The target is an anti-sigma factor antagonist from Eubacteriales.

Target sequence: MEVMFRSSGNVLITLLRGDIDHHTASALRHTIDQSMKEFGCSDLVMDFSGVGFMDSAGIGVVLGRYKKMVKSGGRICISGCSPHVARLLEMAGVFSLVQQADTQRQAELMLQSAPQMTGEV

Starting minibinder sequence: QLFKIEVAGVTITENGIRINPDRENEKFKALLAAYRFLQKNGFEDAIKSADSFEEFLEEIAKRDKELYELFKKNPEVIERLFERIKKSLKKKQ

This is the structural model for those sequences.
Amino acid sequence: MEVMFRSSGNVLITLLRGDIDHHTASALRHTIDQSMKEFGCSDLVMDFSGVGFMDSAGIGVVLGRYKKMVKSGGRICISGCSPHVARLLEMAGVFSLVQQADTQRQAELMLQSAPQMTGEV
Amino acid sequence: QLFKIEVAGVTITENGIRINPDRENEKFKALLAAYRFLQKNGFEDAIKSADSFEEFLEEIAKRDKELYELFKKNPEVIERLFERIKKSLKKKQ
């Protein structure tokens, strides 16, 4: 399991590579949180293009980051899902909460251009 | 890509830092903080302004004492990063 981080403005771009399961999920979650803090980023892209296998622990990593982003007023976007990863996230209702993009660049652009004040509920 | 440097199992480029999450430790924390500092201040400017690793550390101490203390906990790893980036920047055209 490898993670690549870069920042683009206030957006932390996170490229995930390898399998995500209950053995790797805790370390992954801590590393993302630490990198958000160190880079001072408010928004998160999680790119899944390098993820071959994911179980329910991976869903927990995504939902946990979503909850943190909502609490801090930031946003999260997911990109690059394989059919397997996309089905798991869809079954868990993740895409009703979290934005999805086809590519990492599209996700980056969505978070940089989207309005922050869409709380008209 | 200006450089690609591997230090202590971490890969660093001007575009990102690649890590294995299972190896969270002081070396990883120091390298992440160094990468952030260099990205924010410009890799060439931050490295070129110091003739030696000791001058680099003195400059960090003036700007951010907490960062300086983190670097001092892992001086060998940070020195390797400094020297490799400095060498790589000299060879780019």

All structures and binding effects described here are computed, and none has been tested by experiment.

The first mutant, Arg18→Leu/Lys29→Arg/Arg36→Gln, leaves predicted binding about the same, so the starting design remains the running best. On the binder's third strand, Leu18 lies against target Glu2 and Met4 just as the arginine does. In the first helix, Arg29 rests on target Gln34, which the lysine only grazes. Gln36 stays against target Phe39 but gives up the arginine's packing and backbone hydrogen bond with target Glu38. Elsewhere, binder Gln39 gains a hydrogen bond to the backbone of target Ser7, while some packing on target Met1 and Thr31 disappears. The gains and losses may simply cancel.

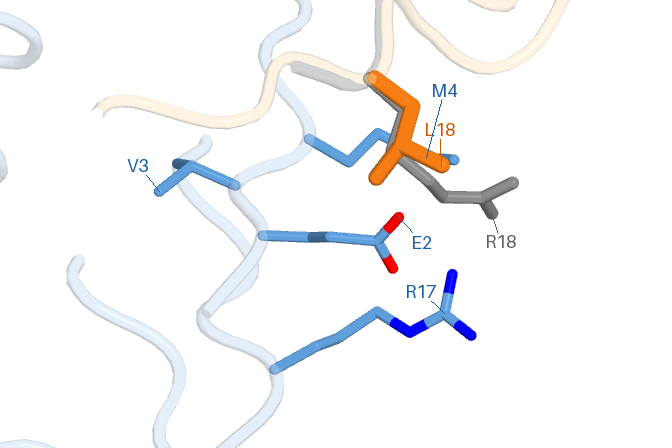
Arg18→Leu near target Glu2, Val3 and Met4, with the old side chain gray, the new one orange and target residues blue. Dashes in these pictures mark polar contacts in a single prediction; the text goes by what most predictions agree on, which may be fewer bonds.

Ile19→Val is favored by the calculation and becomes the running best. This residue of the binder's third strand pairs with target Val3 through backbone hydrogen bonding. Valine, also β-branched and well suited to a strand, preserves that pairing but loses the isoleucine's packing on target Phe5 and Thr31. The contacts alone do not explain the improvement.

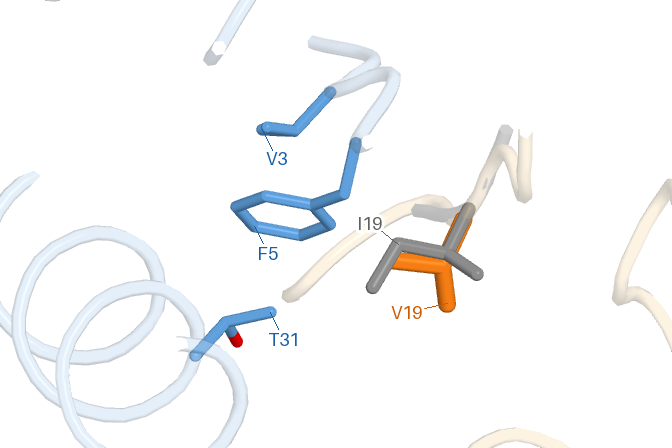
Ile19→Val with target Val3, Phe5 and Thr31.

For Ala33→Val, the predicted effect is negative. The alanine sits in the binder's first helix against target Glu38, and with valine there the complex cannot be modeled with confidence. A larger side chain may crowd this spot, and valine is also a poorer helix former than alanine.

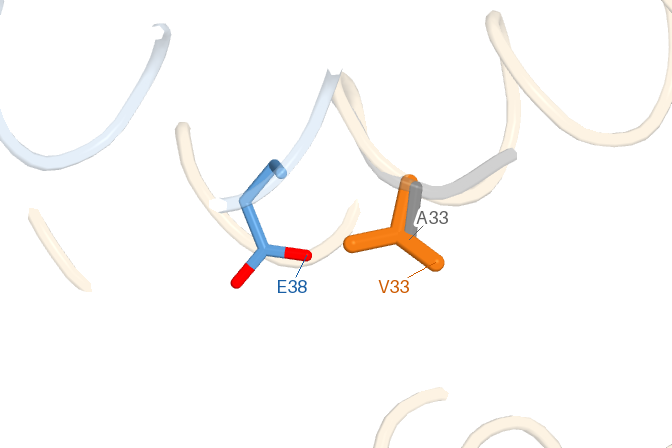
Ala33→Val beside target Glu38.

Ile78→Val is predicted to destabilize the complex greatly. Ile78 lies in the binder's fifth helix and has no consistent contact with the target, yet the mutant has no reliable binding pose. Any explanation must be indirect: losing a methyl group might loosen the internal packing that holds the binding surface in shape.

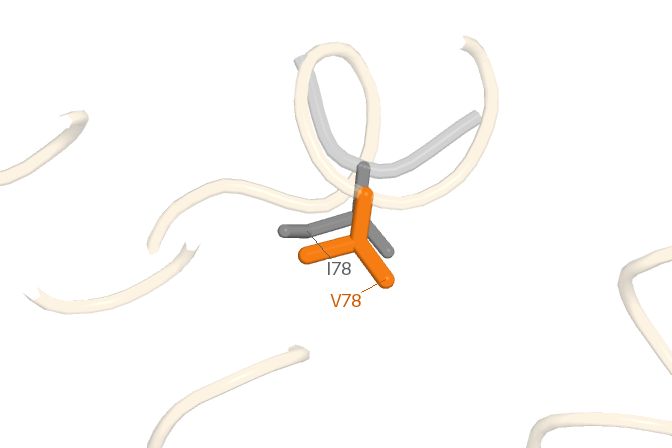
Ile78→Val, with no target residue near enough to be drawn.

The calculation strongly disfavors Ala33→Glu. The alanine's contact with target Glu38 gives way to an uncertain pose. Glutamate is comfortable in a helix but, like valine, needs more room than alanine, and repulsion from the target's carboxylate could add to the cost.

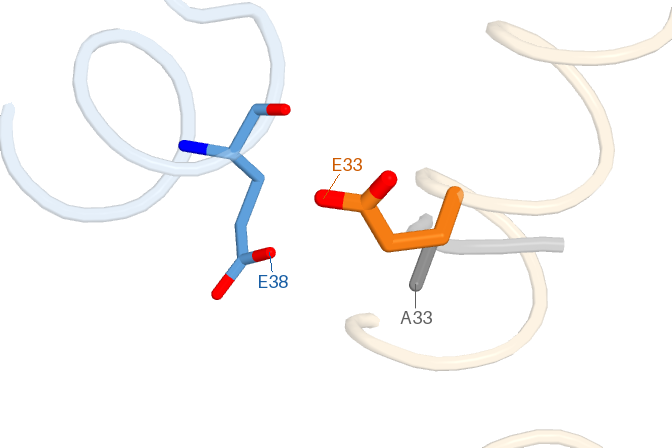
Ala33→Glu next to target Glu38.

Ile17→Val/Arg18→Lys/Tyr35→Val has a large negative predicted effect. In the running best, binder Ile17 pairs its backbone with target Phe5 and packs against both that ring and target Phe39. Binder Arg18 lies over target Glu2 and Met4, and binder Tyr35 also meets target Phe39. The mutant yields no dependable pose. Shrinking the side chains around the target's phenylalanines plausibly removes important hydrophobic packing, but no single substitution can be blamed.

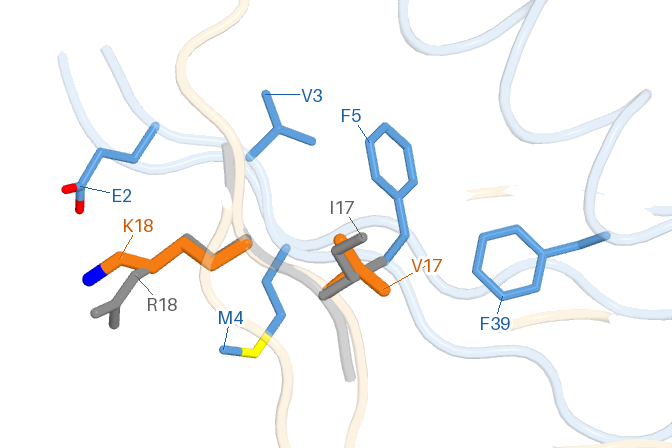
Ile17→Val and Arg18→Lys with target Glu2, Val3, Met4, Phe5 and Phe39.

Asn20→Ser/Pro21→Asp/Arg36→Gln is heavily disfavored by the calculation, and its placement on the target is uncertain. In the loop after the binder's third strand, Asn20 only brushes target Met1, whereas Pro21 nestles among target Met1, Val3, Ala27 and Leu28. Binder Arg36 hydrogen-bonds to the backbone of target Glu38 and Phe39. Since Arg36→Gln is tolerated in the first mutant, suspicion falls on the loop, where aspartate would bring a charge to a nonpolar patch. The substitutions are not tested separately here.

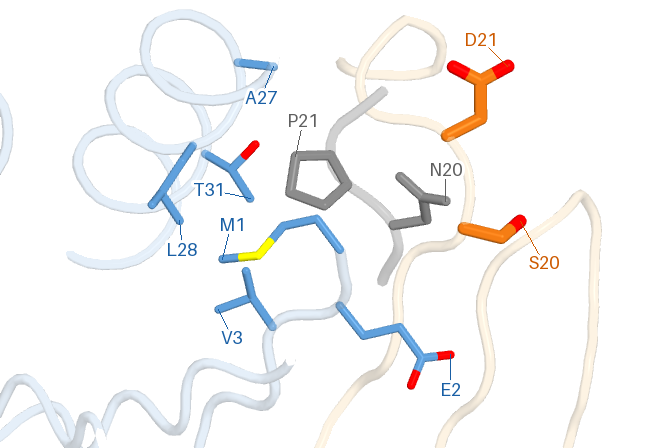
Asn20→Ser and Pro21→Asp, laid onto the earlier design's pose, near target Met1, Val3, Ala27 and Leu28.

Val19→Ala/Asn20→Ser/Gln39→Leu is predicted to be strongly destabilizing, and no trustworthy pose emerges. Before the change, binder Val19 pairs with target Val3, binder Asn20 skims target Met1, and binder Gln39 lightly touches target Ser7 and Phe39. Alanine is a weaker strand former than valine, and leucine has no side-chain group that can hydrogen-bond to a serine. Either could matter, as could Asn20→Ser, which also appears in the previous mutant.

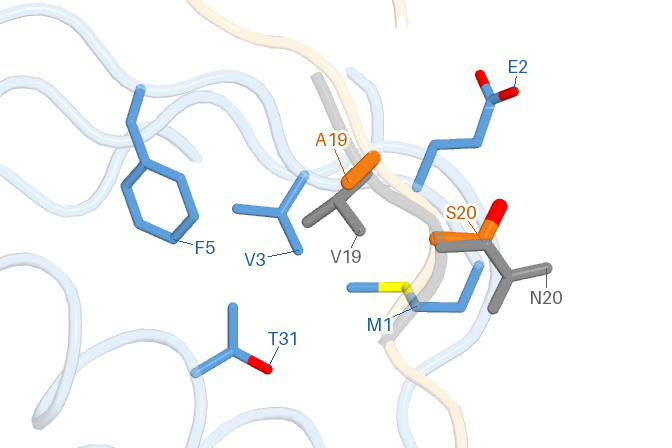
Val19→Ala and Asn20→Ser near target Met1, Val3, Phe5 and Thr31.

With Tyr35→Asp, the predicted effect is sharply negative. The tyrosine projects from the binder's first helix onto target Phe39, and without it the binder cannot be placed confidently. A short, charged side chain is probably a poor replacement for an aromatic ring against this hydrophobic partner.

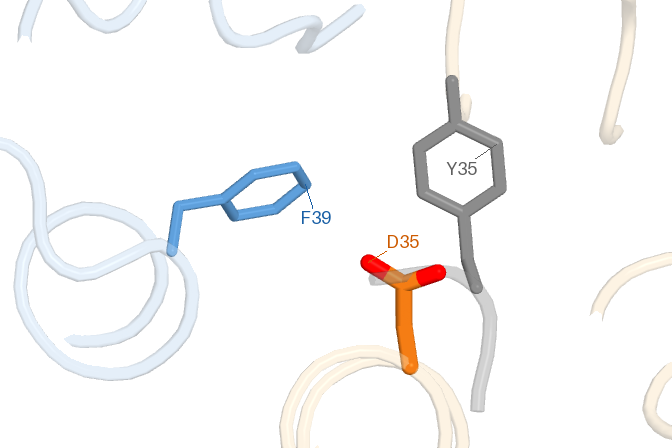
Tyr35→Asp beside target Phe39.

Glu24→Val is predicted to stabilize the complex substantially and is carried into the running best. This binder loop glutamate hydrogen-bonds to target Thr31 in the starting design, but has no lasting target contact once Val19 is present. Valine packs against Thr31 instead. Binder Phe28 also gains contact with target Gln34, while binder Arg36 stops packing on target Glu38. A compact nonpolar side chain probably suits the threonine's methyl group better than a carboxylate that is costly to shield from water.

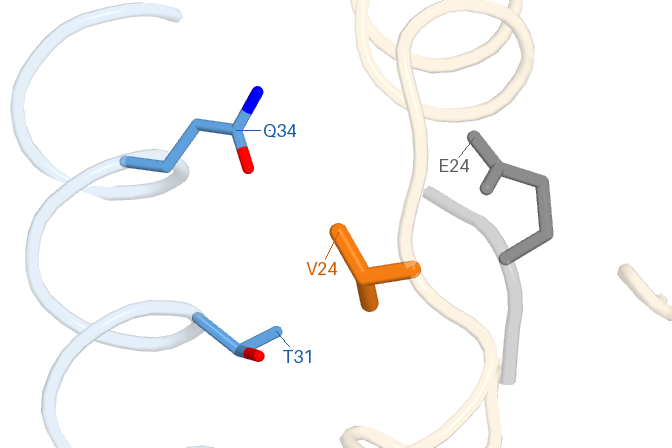
Glu24→Val near target Thr31 and Gln34, with the old binder laid onto the new pose.

Pro21→Asn is strongly disfavored by the calculation. The binder's proline touches target Met1, Glu2, Val3, Ala27 and Leu28, whereas the asparagine mutant has no convincing pose. This time the position is changed alone, and the result agrees with the mutant containing Asp21. Proline likely supplies both a nonpolar surface for this patch and a rigid loop, and neither polar replacement offers those.

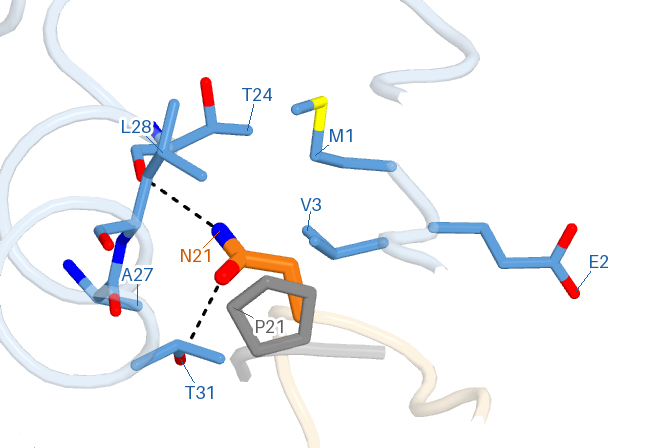
Pro21→Asn among target Met1, Glu2, Val3, Ala27 and Leu28.

The predicted effect of Gln39→Lys is negative. In the current running best, this glutamine in the binder's first helix hydrogen-bonds to target Ser7, while the lysine bonds to that residue's backbone instead. A neutral amide, able both to donate and to accept, may fit the serine better than a flexible, charged group that can only donate.

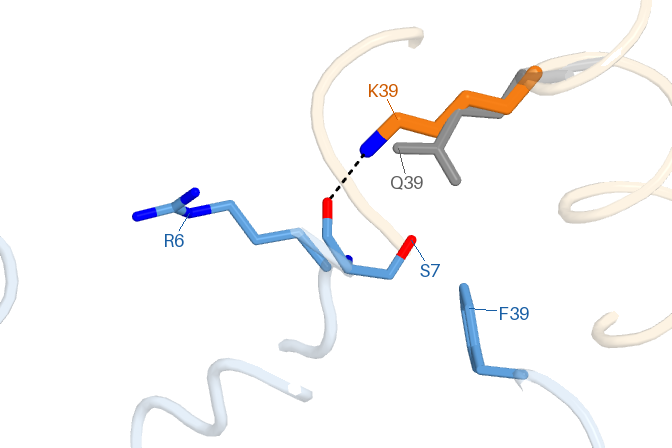
Gln39→Lys with target Arg6, Ser7 and Phe39.

Tyr35→Trp is predicted to destabilize the complex severely. The tyrosine's packing on target Phe39 is replaced by a pose too uncertain to interpret. Being aromatic is evidently not enough. Together with the aspartate and valine mutants, this suggests a space that fits a six-membered ring but not the bulkier indole.

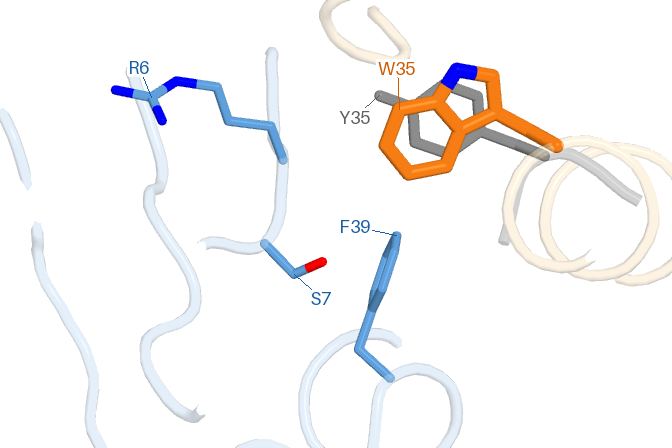
Tyr35→Trp near target Arg6, Ser7 and Phe39.

Ala33→Ile likewise has a strongly negative predicted effect. Isoleucine packs against target Glu38, which the alanine now only grazes, but binder Arg18 loses its packing on target Met4 and binder Phe28 loses target Gln34. The added bulk may push the binder out of position. Valine, glutamate and isoleucine all fare worse than alanine, which points to size as the shared problem.

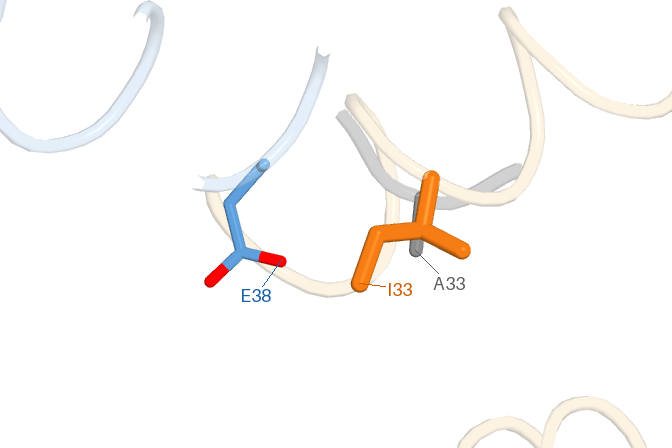
Ala33→Ile against target Glu38.

The calculation favors Arg18→Asn/Leu32→Arg/Tyr35→Phe, which becomes the running best. On the binder's strand, Asn18 trades the arginine's salt bridge with target Glu2 for a hydrogen bond and still packs on Glu2 and Met4. In the binder's first helix, Arg32 keeps the leucine's contacts with target Ser35, Glu38 and Phe39, reaches target Gln34, and hydrogen-bonds to Ser35. Binder Phe35 stays on target Phe39 and adds target Arg6. Meanwhile binder Arg36 forms a salt bridge with target Glu38, and binder Phe28 loses contact with target Phe5, Thr31 and Gln34. Arginine's long stem and polar tip seem well matched to this partly polar helix face, and phenylalanine preserves the ring size at position 35, but the gain belongs to the substitutions as a group.

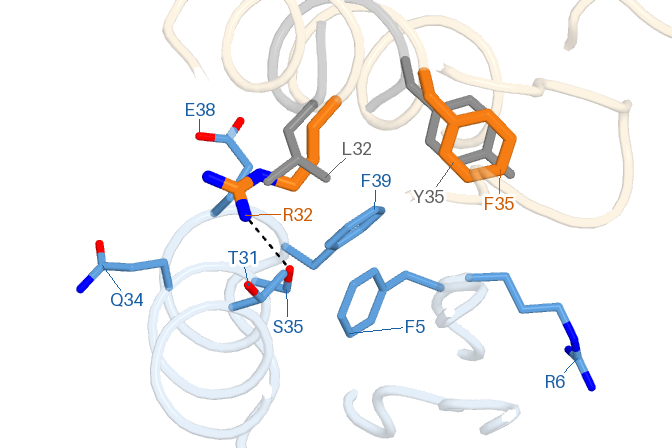
Leu32→Arg and Tyr35→Phe with target Arg6, Gln34, Ser35, Glu38 and Phe39.

Glu6→Asn is essentially neutral in the calculation and is not kept. Neither side chain on the binder's first strand makes a steady contact with the target, so there is little at the interface for this substitution to alter.

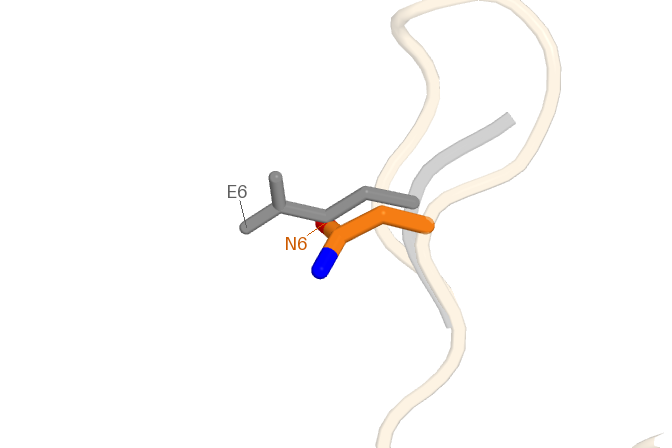
Glu6→Asn, with no target residue within drawing distance.

Lys29→Arg/Asp51→Glu/Asp64→Ser is predicted to destabilize the complex markedly, leaving the pose unresolved. Neither Lys29, in the binder's first helix, nor the loop aspartates contact the target consistently, so the contacts do not account for the result. Lys29→Arg is tolerated in the first mutant, which hints that the aspartates help shape the binder's own loops, though this is untested.

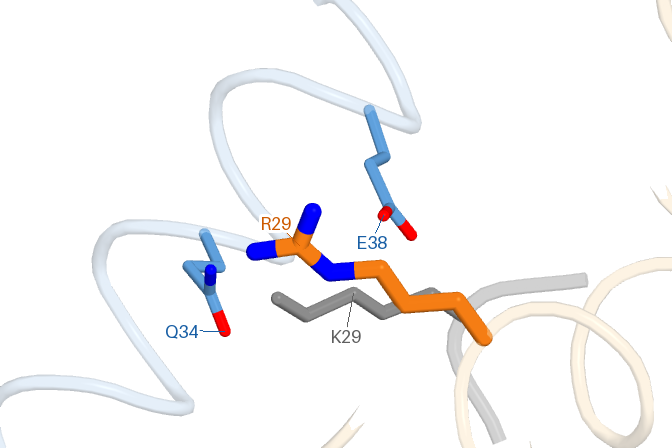
Lys29→Arg near target Gln34 and Glu38.

The best design overall carries Arg18→Asn/Ile19→Val/Glu24→Val/Leu32→Arg/Tyr35→Phe. It is predicted to bind far better than the starting design, and its interface is modeled with confidence.

Final sequence: QLFKIEVAGVTITENGINVNPDRVNEKFKALRAAFRFLQKNGFEDAIKSADSFEEFLEEIAKRDKELYELFKKNPEVIERLFERIKKSLKKKQ

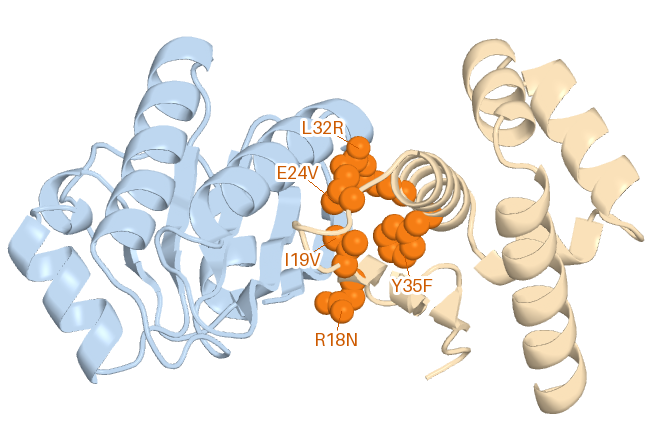
The final complex, with the target pale blue, the binder pale orange and the side chains that differ from the start as orange spheres.

The predictions favor a binder that pairs a strand with the target's N-terminal strand and sets a helix against the target's Gln34–Phe39 stretch. On the strand, β-branched binder Ile17 and Val19 hold the backbone pairing with target Phe5 and Val3, while Asn18 covers target Glu2 and Met4 without needing a positive charge. Binder Pro21 provides a rigid, nonpolar fit to target Met1, Val3, Ala27 and Leu28. Valine is much preferred to glutamate at binder position 24, although its contact with target Thr31 is not among those of the final model.

On the binder's helix, the calculations favor a phenylalanine or tyrosine ring at position 35 against target Phe39, a small alanine at 33, and glutamine at 39 to hydrogen-bond with target Ser7. In the best design, binder Arg32 and Arg36 add polar bonds to target Ser35 and Glu38 while packing on Phe39. The predictions argue against polar replacements for binder Pro21, added bulk at 33, aspartate or tryptophan at 35, and lysine at 39. They also call for care away from the interface, where even the conservative Ile78→Val carries a large predicted cost.